Side-chain substitutions in a nanobody against a Bacteroides replicative DNA helicase

Target, the helicase (possibly a single domain of it): MSEIINPQDAELEEIILGSCLIESKAITLIADILRPEAFYNEKNLEIYATLQSMYRNGQKIDIITVKEELARRGKLEFIGGPYTLAHISGV

Starting nanobody: EVQLVESGGGLVQAGGSLRLFCAASGFTLDDYVNAWLRQAPGKRREWVALIVGEDDEVYADSVKDRFTISRDNAKNTVSLQMNSLKPEDTAIYFCARMDNNGRSLWGQGTQVTVSS

The predicted pose of the binder on its target:
Amino acid sequence: MSEIINPQDAELEEIILGSCLIESKAITLIADILRPEAFYNEKNLEIYATLQSMYRNGQKIDIITVKEELARRGKLEFIGGPYTLAHISGV
Amino acid sequence: EVQLVESGGGLVQAGGSLRLFCAASGFTLDDYVNAWLRQAPGKRREWVALIVGEDDEVYADSVKDRFTISRDNAKNTVSLQMNSLKPEDTAIYFCARMDNNGRSLWGQGTQVTVSS
């Protein structure tokens, strides 16, 4: 579904994802409040769904482990490759 | 009207303290992801702290042990206590929240300037 995304919504999506990639405690706080469907950007939705799943399975979360899990799911290229994770984590 | 309004910014000497406030009107803060973010001149906006639920907080490494985010449900405000301020903390500070549908609401920002 292609929709026009409010730029401020997109920026906050990336900031929240970046916090989860850098600080693993962030996903523990957010996972019960935000559903993946809250993310308008399909790539951000997939990254968040992956984070949420990893958290619930007790997996360690950092940029490397998330990259590996996205690759395992066949989704790393879909989200734009490792560059996307590096970019989000730098915000 | 639904809005967030920041206050408490200003000029402070390095090593000093400042407390920022974010007041919500038209909605209650208590079931959202609430955040403080900042943007220094010429840099991207970066997160500073998140608060979720009643007292669950996470901080960026650059501000850990110096900044404290808190929420006052009676006043419908989120605040940021900033201690041991450094010139590097100089930025416009923004309050924001994200709801369950991914909609953001941002305040206008408040300037914090830390002199050396």

The site was mostly helical, with a hydrophobic surface formed by target L12, I15, I16, L29, I30, I33 and L34, and acidic residues at D9, E11 and E23. The nanobody covered it with both CDR and framework residues. Numbering runs sequentially along each chain and follows no antibody scheme. All structures and binding effects here were computed, and none was measured.

1. The first step made two CDR2 substitutions, V to G at position 52 and G to S at position 53. V52 had rested on target L29 and I33, while G53 had no lasting contact. The pair rendered the binder more potent in predicted binding, and this design became the parent. G52 only grazed L29, and S53 only grazed I33, but binder V33 gained packing on L29 and binder L37 on target L12. Removing the valine may have let neighbors settle closer, though neither substitution was tested alone.

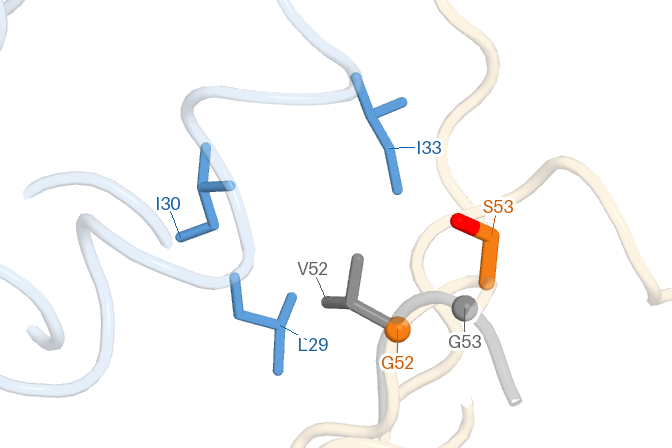
V to G at position 52 and G to S at position 53, with old side chains gray, new ones orange, and target L29, I30 and I33 blue. Throughout, dashed lines are the polar contacts of just the one model drawn; the text goes by what most predictions agree on, which may be fewer bonds.

2. Next came L to Q at position 50, a CDR2 leucine that lightly touched target S19, L29 and I30. Under this substitution the modelled interface became weaker, and the parent was kept. Q50 hydrogen-bonded to S19 and lay against L29, while binder V33 lost its L29 contact. One hydrogen bond probably did not repay the cost of burying an amide in largely hydrophobic surroundings.

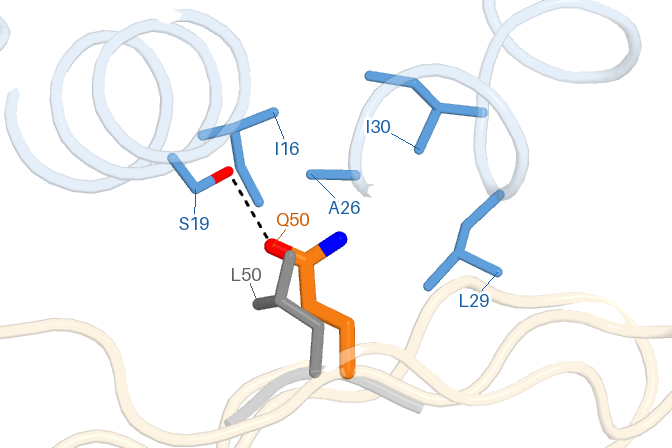
L to Q at position 50, with target S19, L29 and I30.

3. This step combined D to E at position 31 in CDR1 with N to T at position 100 in CDR3. D31 had brushed target I33, and N100 had packed against it. The predicted outcome was no real change in binding, so neither was carried forward. E31 and T100 repeated the old contacts, as might be expected when an acid replaces an acid and one small polar residue replaces another.

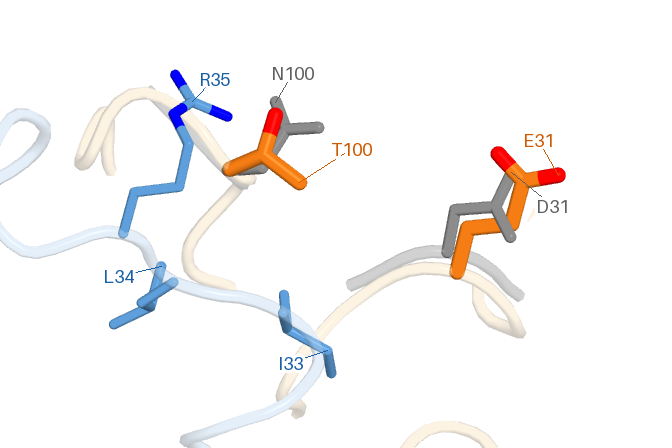
N to T at position 100 and D to E at position 31, with target I33, L34 and R35.

4. The substitution L to D at position 50 again replaced the leucine beside target S19, L29 and I30. The variant was predicted to bind far less strongly than the parent and was dropped. The nanobody adopted a different pose, with D50 salt-bridged to target K67 and lying against P82. A carboxylate is costly to strip of water, so the original hydrophobic site probably could not accommodate it.

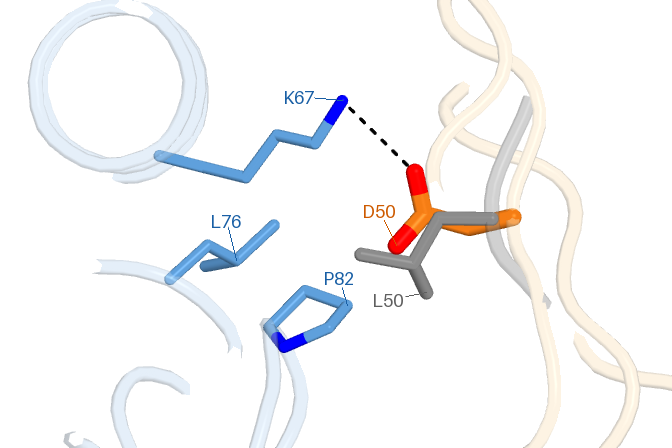
L to D at position 50, with the old binder laid onto the new pose beside target K67, L76 and P82.

5. In CDR3, S to P at position 104 replaced a serine that hydrogen-bonded to the backbone of target Q8 and D9, made further hydrogen bonds to D9, and packed against D9 and L12. Compared with the parent, this binder showed a gain in predicted affinity and took its place. P104 kept the packing without those hydrogen bonds. Binder V33 gained contact with target L34, R45 with target E11, and S53 with target I33, while binder E54 no longer sat near the like-charged target D32. Proline restricts the backbone and may have held the loop in a shape that seated the whole nanobody better.

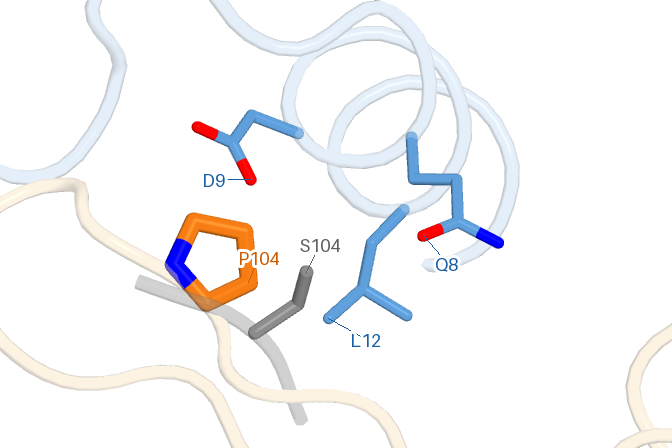
S to P at position 104, with target Q8, D9 and L12.

6. Two CDR2 substitutions followed, G to E at position 52 and D to M at position 56. G52 had skimmed target L29 and I33, and D56 had lain on L29 near the acidic D32. Predicted binding worsened sharply, and the parent stayed. Both new side chains reached I33 in a shifted pose, but binder V33 lost target L29, I30 and I33. The longer residues may have pushed V33 off its patch, although their separate effects were unknown.

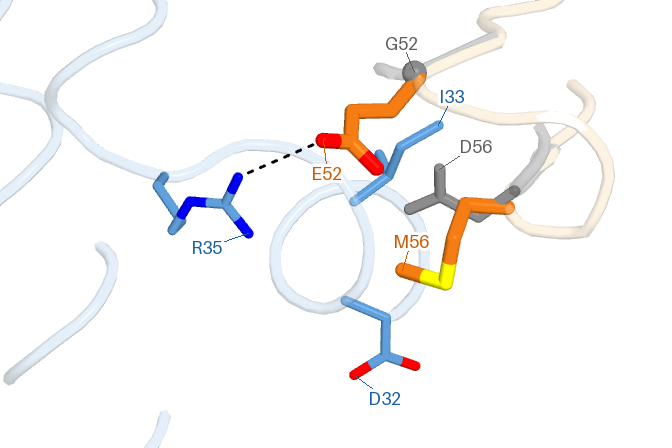
D to M at position 56 and G to E at position 52, with the old binder laid onto the new pose beside target D32, I33 and R35.

7. Here D to I at position 56 was paired with N to W at position 100. D56 rested on target L29, and in this parent N100 hydrogen-bonded to the backbone of target I33 and R35 while packing against L34 and R35. The pair rendered the binder far less potent in predicted binding and was discarded. I56 only brushed target K25 and L29, and W100 lay on I33 and R35 without the hydrogen bonds. Either loss could have contributed.

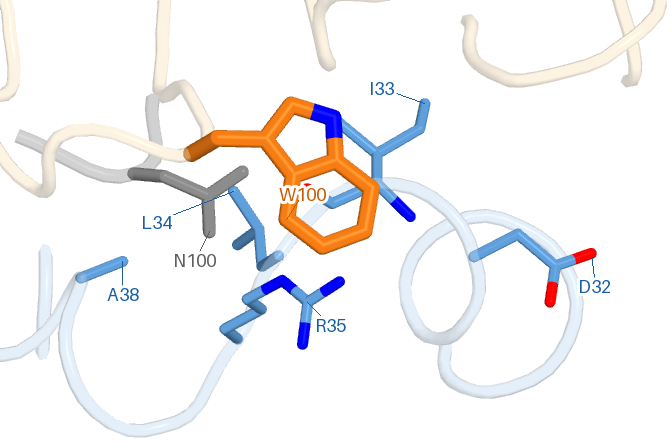
N to W at position 100, with target I33, L34 and R35.

8. A single substitution, N to Y at position 100, replaced the asparagine bonded to the backbone of target I33 and R35. The computed interface became much weaker, and the parent was retained. Y100 packed only against R35, while binder V33 lost target I30, L37 lost target L12 and M98 lost target E13. The ring apparently could not reproduce the compact amide's hydrogen-bond geometry.

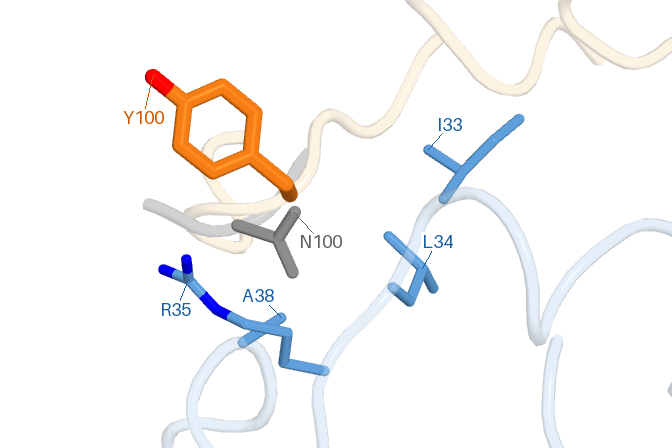
N to Y at position 100, with target I33, L34, R35 and A38.

9. The next step was D to V at position 56, replacing the aspartate that sat on target L29 near D32. The outcome was a large predicted loss of binding, so D56 stayed. V56 still packed against L29 and binder E57 gained a backbone hydrogen bond to target K25, but binder L37 and M98 both lost target L12. Removing a like-charge pairing would normally be expected to help, and the local contacts did not explain this result.

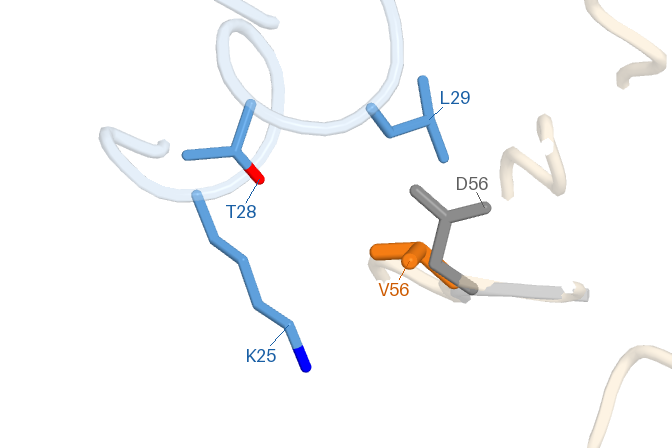
D to V at position 56, with target K25, T28 and L29.

10. With N to E at position 100, an acid replaced the amide that held the backbone of target I33 and R35. This variant was predicted to bind much less strongly than the parent and was set aside. E100 made only glancing contact with target I33, L34, R35 and A38, although binder N101 gained a hydrogen bond to R35. Glutamate is longer and cannot donate a side-chain hydrogen bond, which probably made it a poor partner for that backbone.

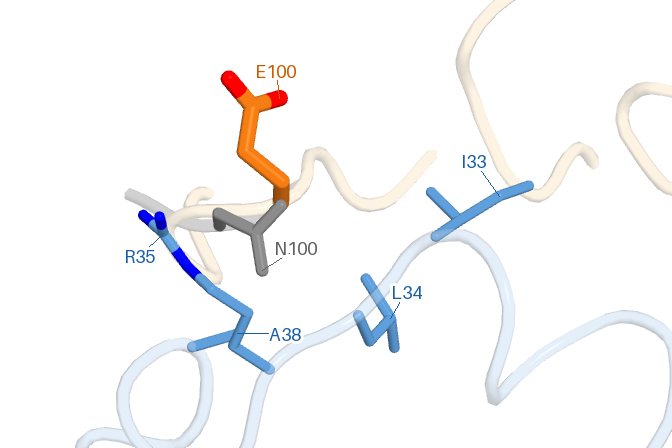
N to E at position 100, with target I33, L34, R35 and A38.

11. This step joined V to A at position 33 in CDR1 with L to Y at position 50. V33 had packed against target L29, I30, I33 and L34, while L50 lightly touched I16, S19, A26, L29 and I30. Against the parent, the binder showed a large loss of predicted affinity and was not kept. Y50 hydrogen-bonded to S19 and packed against it, A26, L29 and I30, but A33 retained only I33. Lost valine packing, crowding by tyrosine, or both could have been responsible.

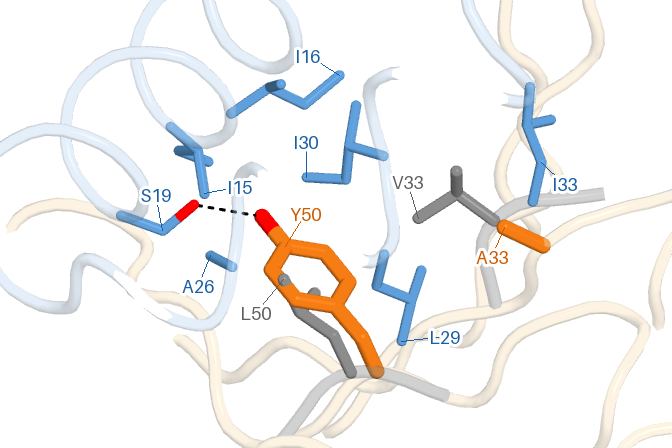
L to Y at position 50 and V to A at position 33, with target S19, A26, L29, I30 and I33.

12. In CDR3, R to D at position 103 reversed the charge of a residue that had no persistent target contact in this parent. Predicted binding held, and the parent remained. D103 found no steady partner either, which probably explained why its charge mattered so little.

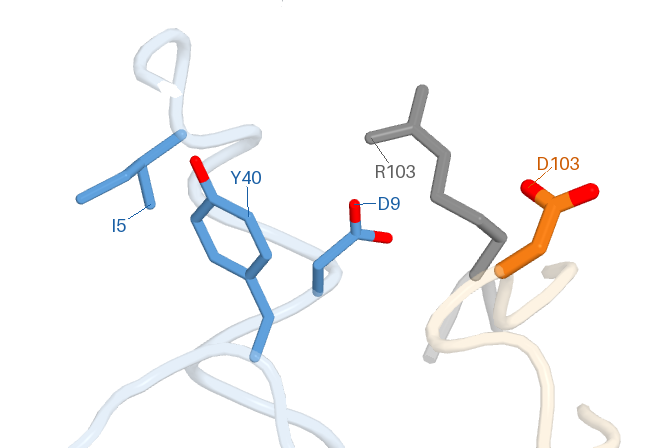
R to D at position 103, with target I5, D9 and Y40.

13. Then V to P at position 33 replaced the valine lying across target L29, I30, I33 and L34. It rendered the binder less potent in the prediction, and valine was kept. P33 held I30, I33 and L34 but missed L29, and binder L37 and M98 lost target L12 and E13, respectively. Like alanine, proline seemed unable to cover the whole patch, and its backbone constraint may also have mattered.

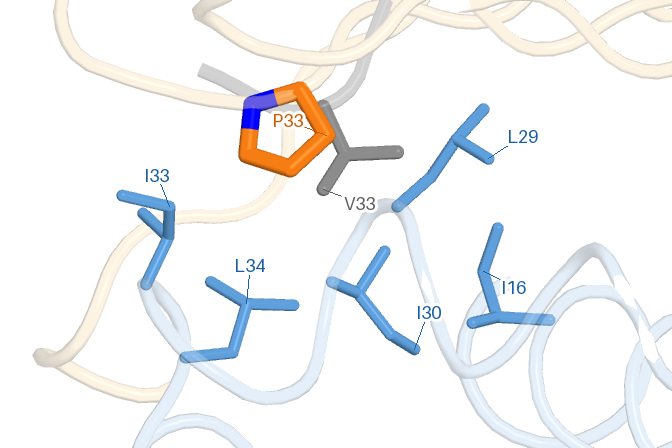
V to P at position 33, with target L29, I30, I33 and L34.

14. At the base of CDR3, A to L at position 96 enlarged a residue that touched target L12. The modelled interface became far weaker, and the substitution was dropped. L96 still met L12, but the pose shifted. Binder R44 gained a salt bridge to target E14, while binder V33 lost target I30 and L34 and binder L37 lost L12. Leucine probably acted as a wedge where alanine already filled the space.

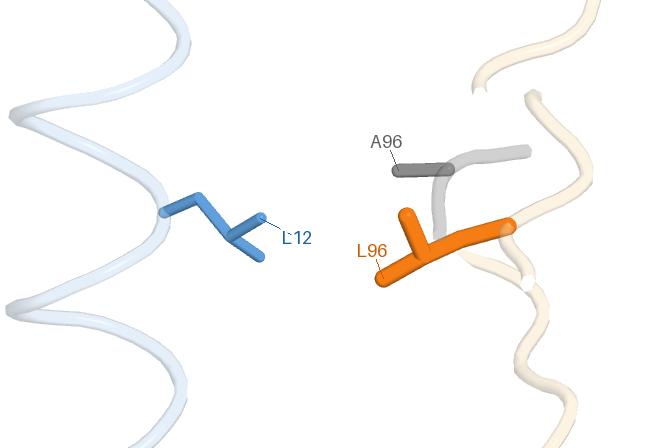
A to L at position 96, with target L12.

15. In CDR1, Y to S at position 32 replaced a tyrosine that only grazed target I33. The outcome was a gain in predicted binding, and this variant became the parent. S32 touched I33 just as lightly. Binder D56 no longer sat close to target D32, and binder M98 lost target L12. Reduced repulsion may have helped, but the contacts gave no clear explanation.

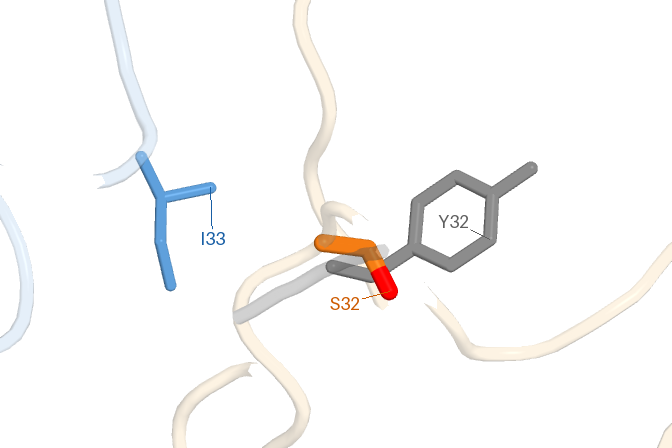
Y to S at position 32, with target I33.

16. The substitution R to P at position 103 replaced an arginine that still lacked a steady target partner. The variant was predicted to bind about as strongly as the parent and was not adopted. P103 packed against target Y40 while binder L37 lost target L12, so the two effects may have cancelled.

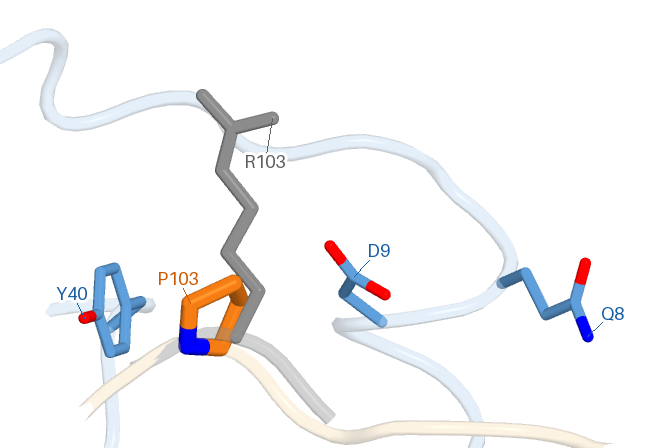
R to P at position 103, with target Q8, D9 and Y40.

The best design came from step 15. It carried Y to S at position 32, V to G at position 52, G to S at position 53 and S to P at position 104. It was predicted to bind far better than the starting nanobody, and its interface was modelled with confidence.

Final nanobody: EVQLVESGGGLVQAGGSLRLFCAASGFTLDDSVNAWLRQAPGKRREWVALIGSEDDEVYADSVKDRFTISRDNAKNTVSLQMNSLKPEDTAIYFCARMDNNGRPLWGQGTQVTVSS

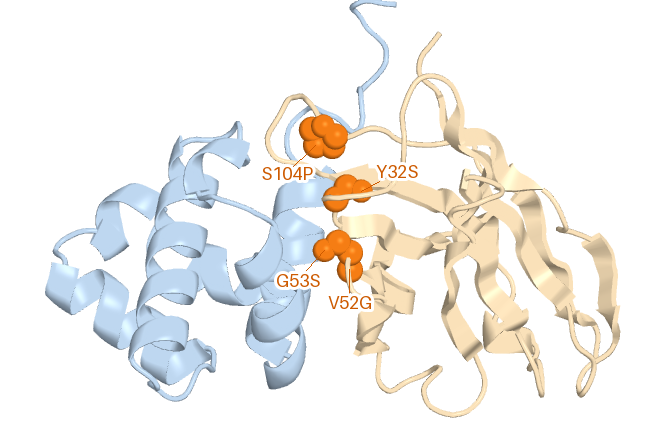
The final complex, with the target pale blue, the binder pale orange, and side chains that differ from the start as orange spheres.

The predictions favored close hydrophobic coverage of two target patches. Binder V33 spanned target L29, I30, I33 and L34, while binder L37, A96, P104 and W106 gathered around target L12. Binder W47 covered target I15 and S19, and M98 reached target I16, L34 and F39. Salt bridges joined binder R45 to target E11 and binder K64 to target E23. The framework residues and M98 were never varied, so their roles rest on contacts alone.

Among the positions tested, the predictions favored valine at 33, leucine at 50, a small alanine at 96, proline at 104, and asparagine at 100 to bond with the target backbone. Threonine was tolerated at 100 only in a test made before those bonds appeared. Serine was preferred at 32, glycine and serine as a pair at 52 and 53, and aspartate at 56, while 103 was permissive. The choices to avoid were polar or charged replacements at 50, hydrophobic ones at 56, extra bulk at 96, and aromatic or acidic residues at 100.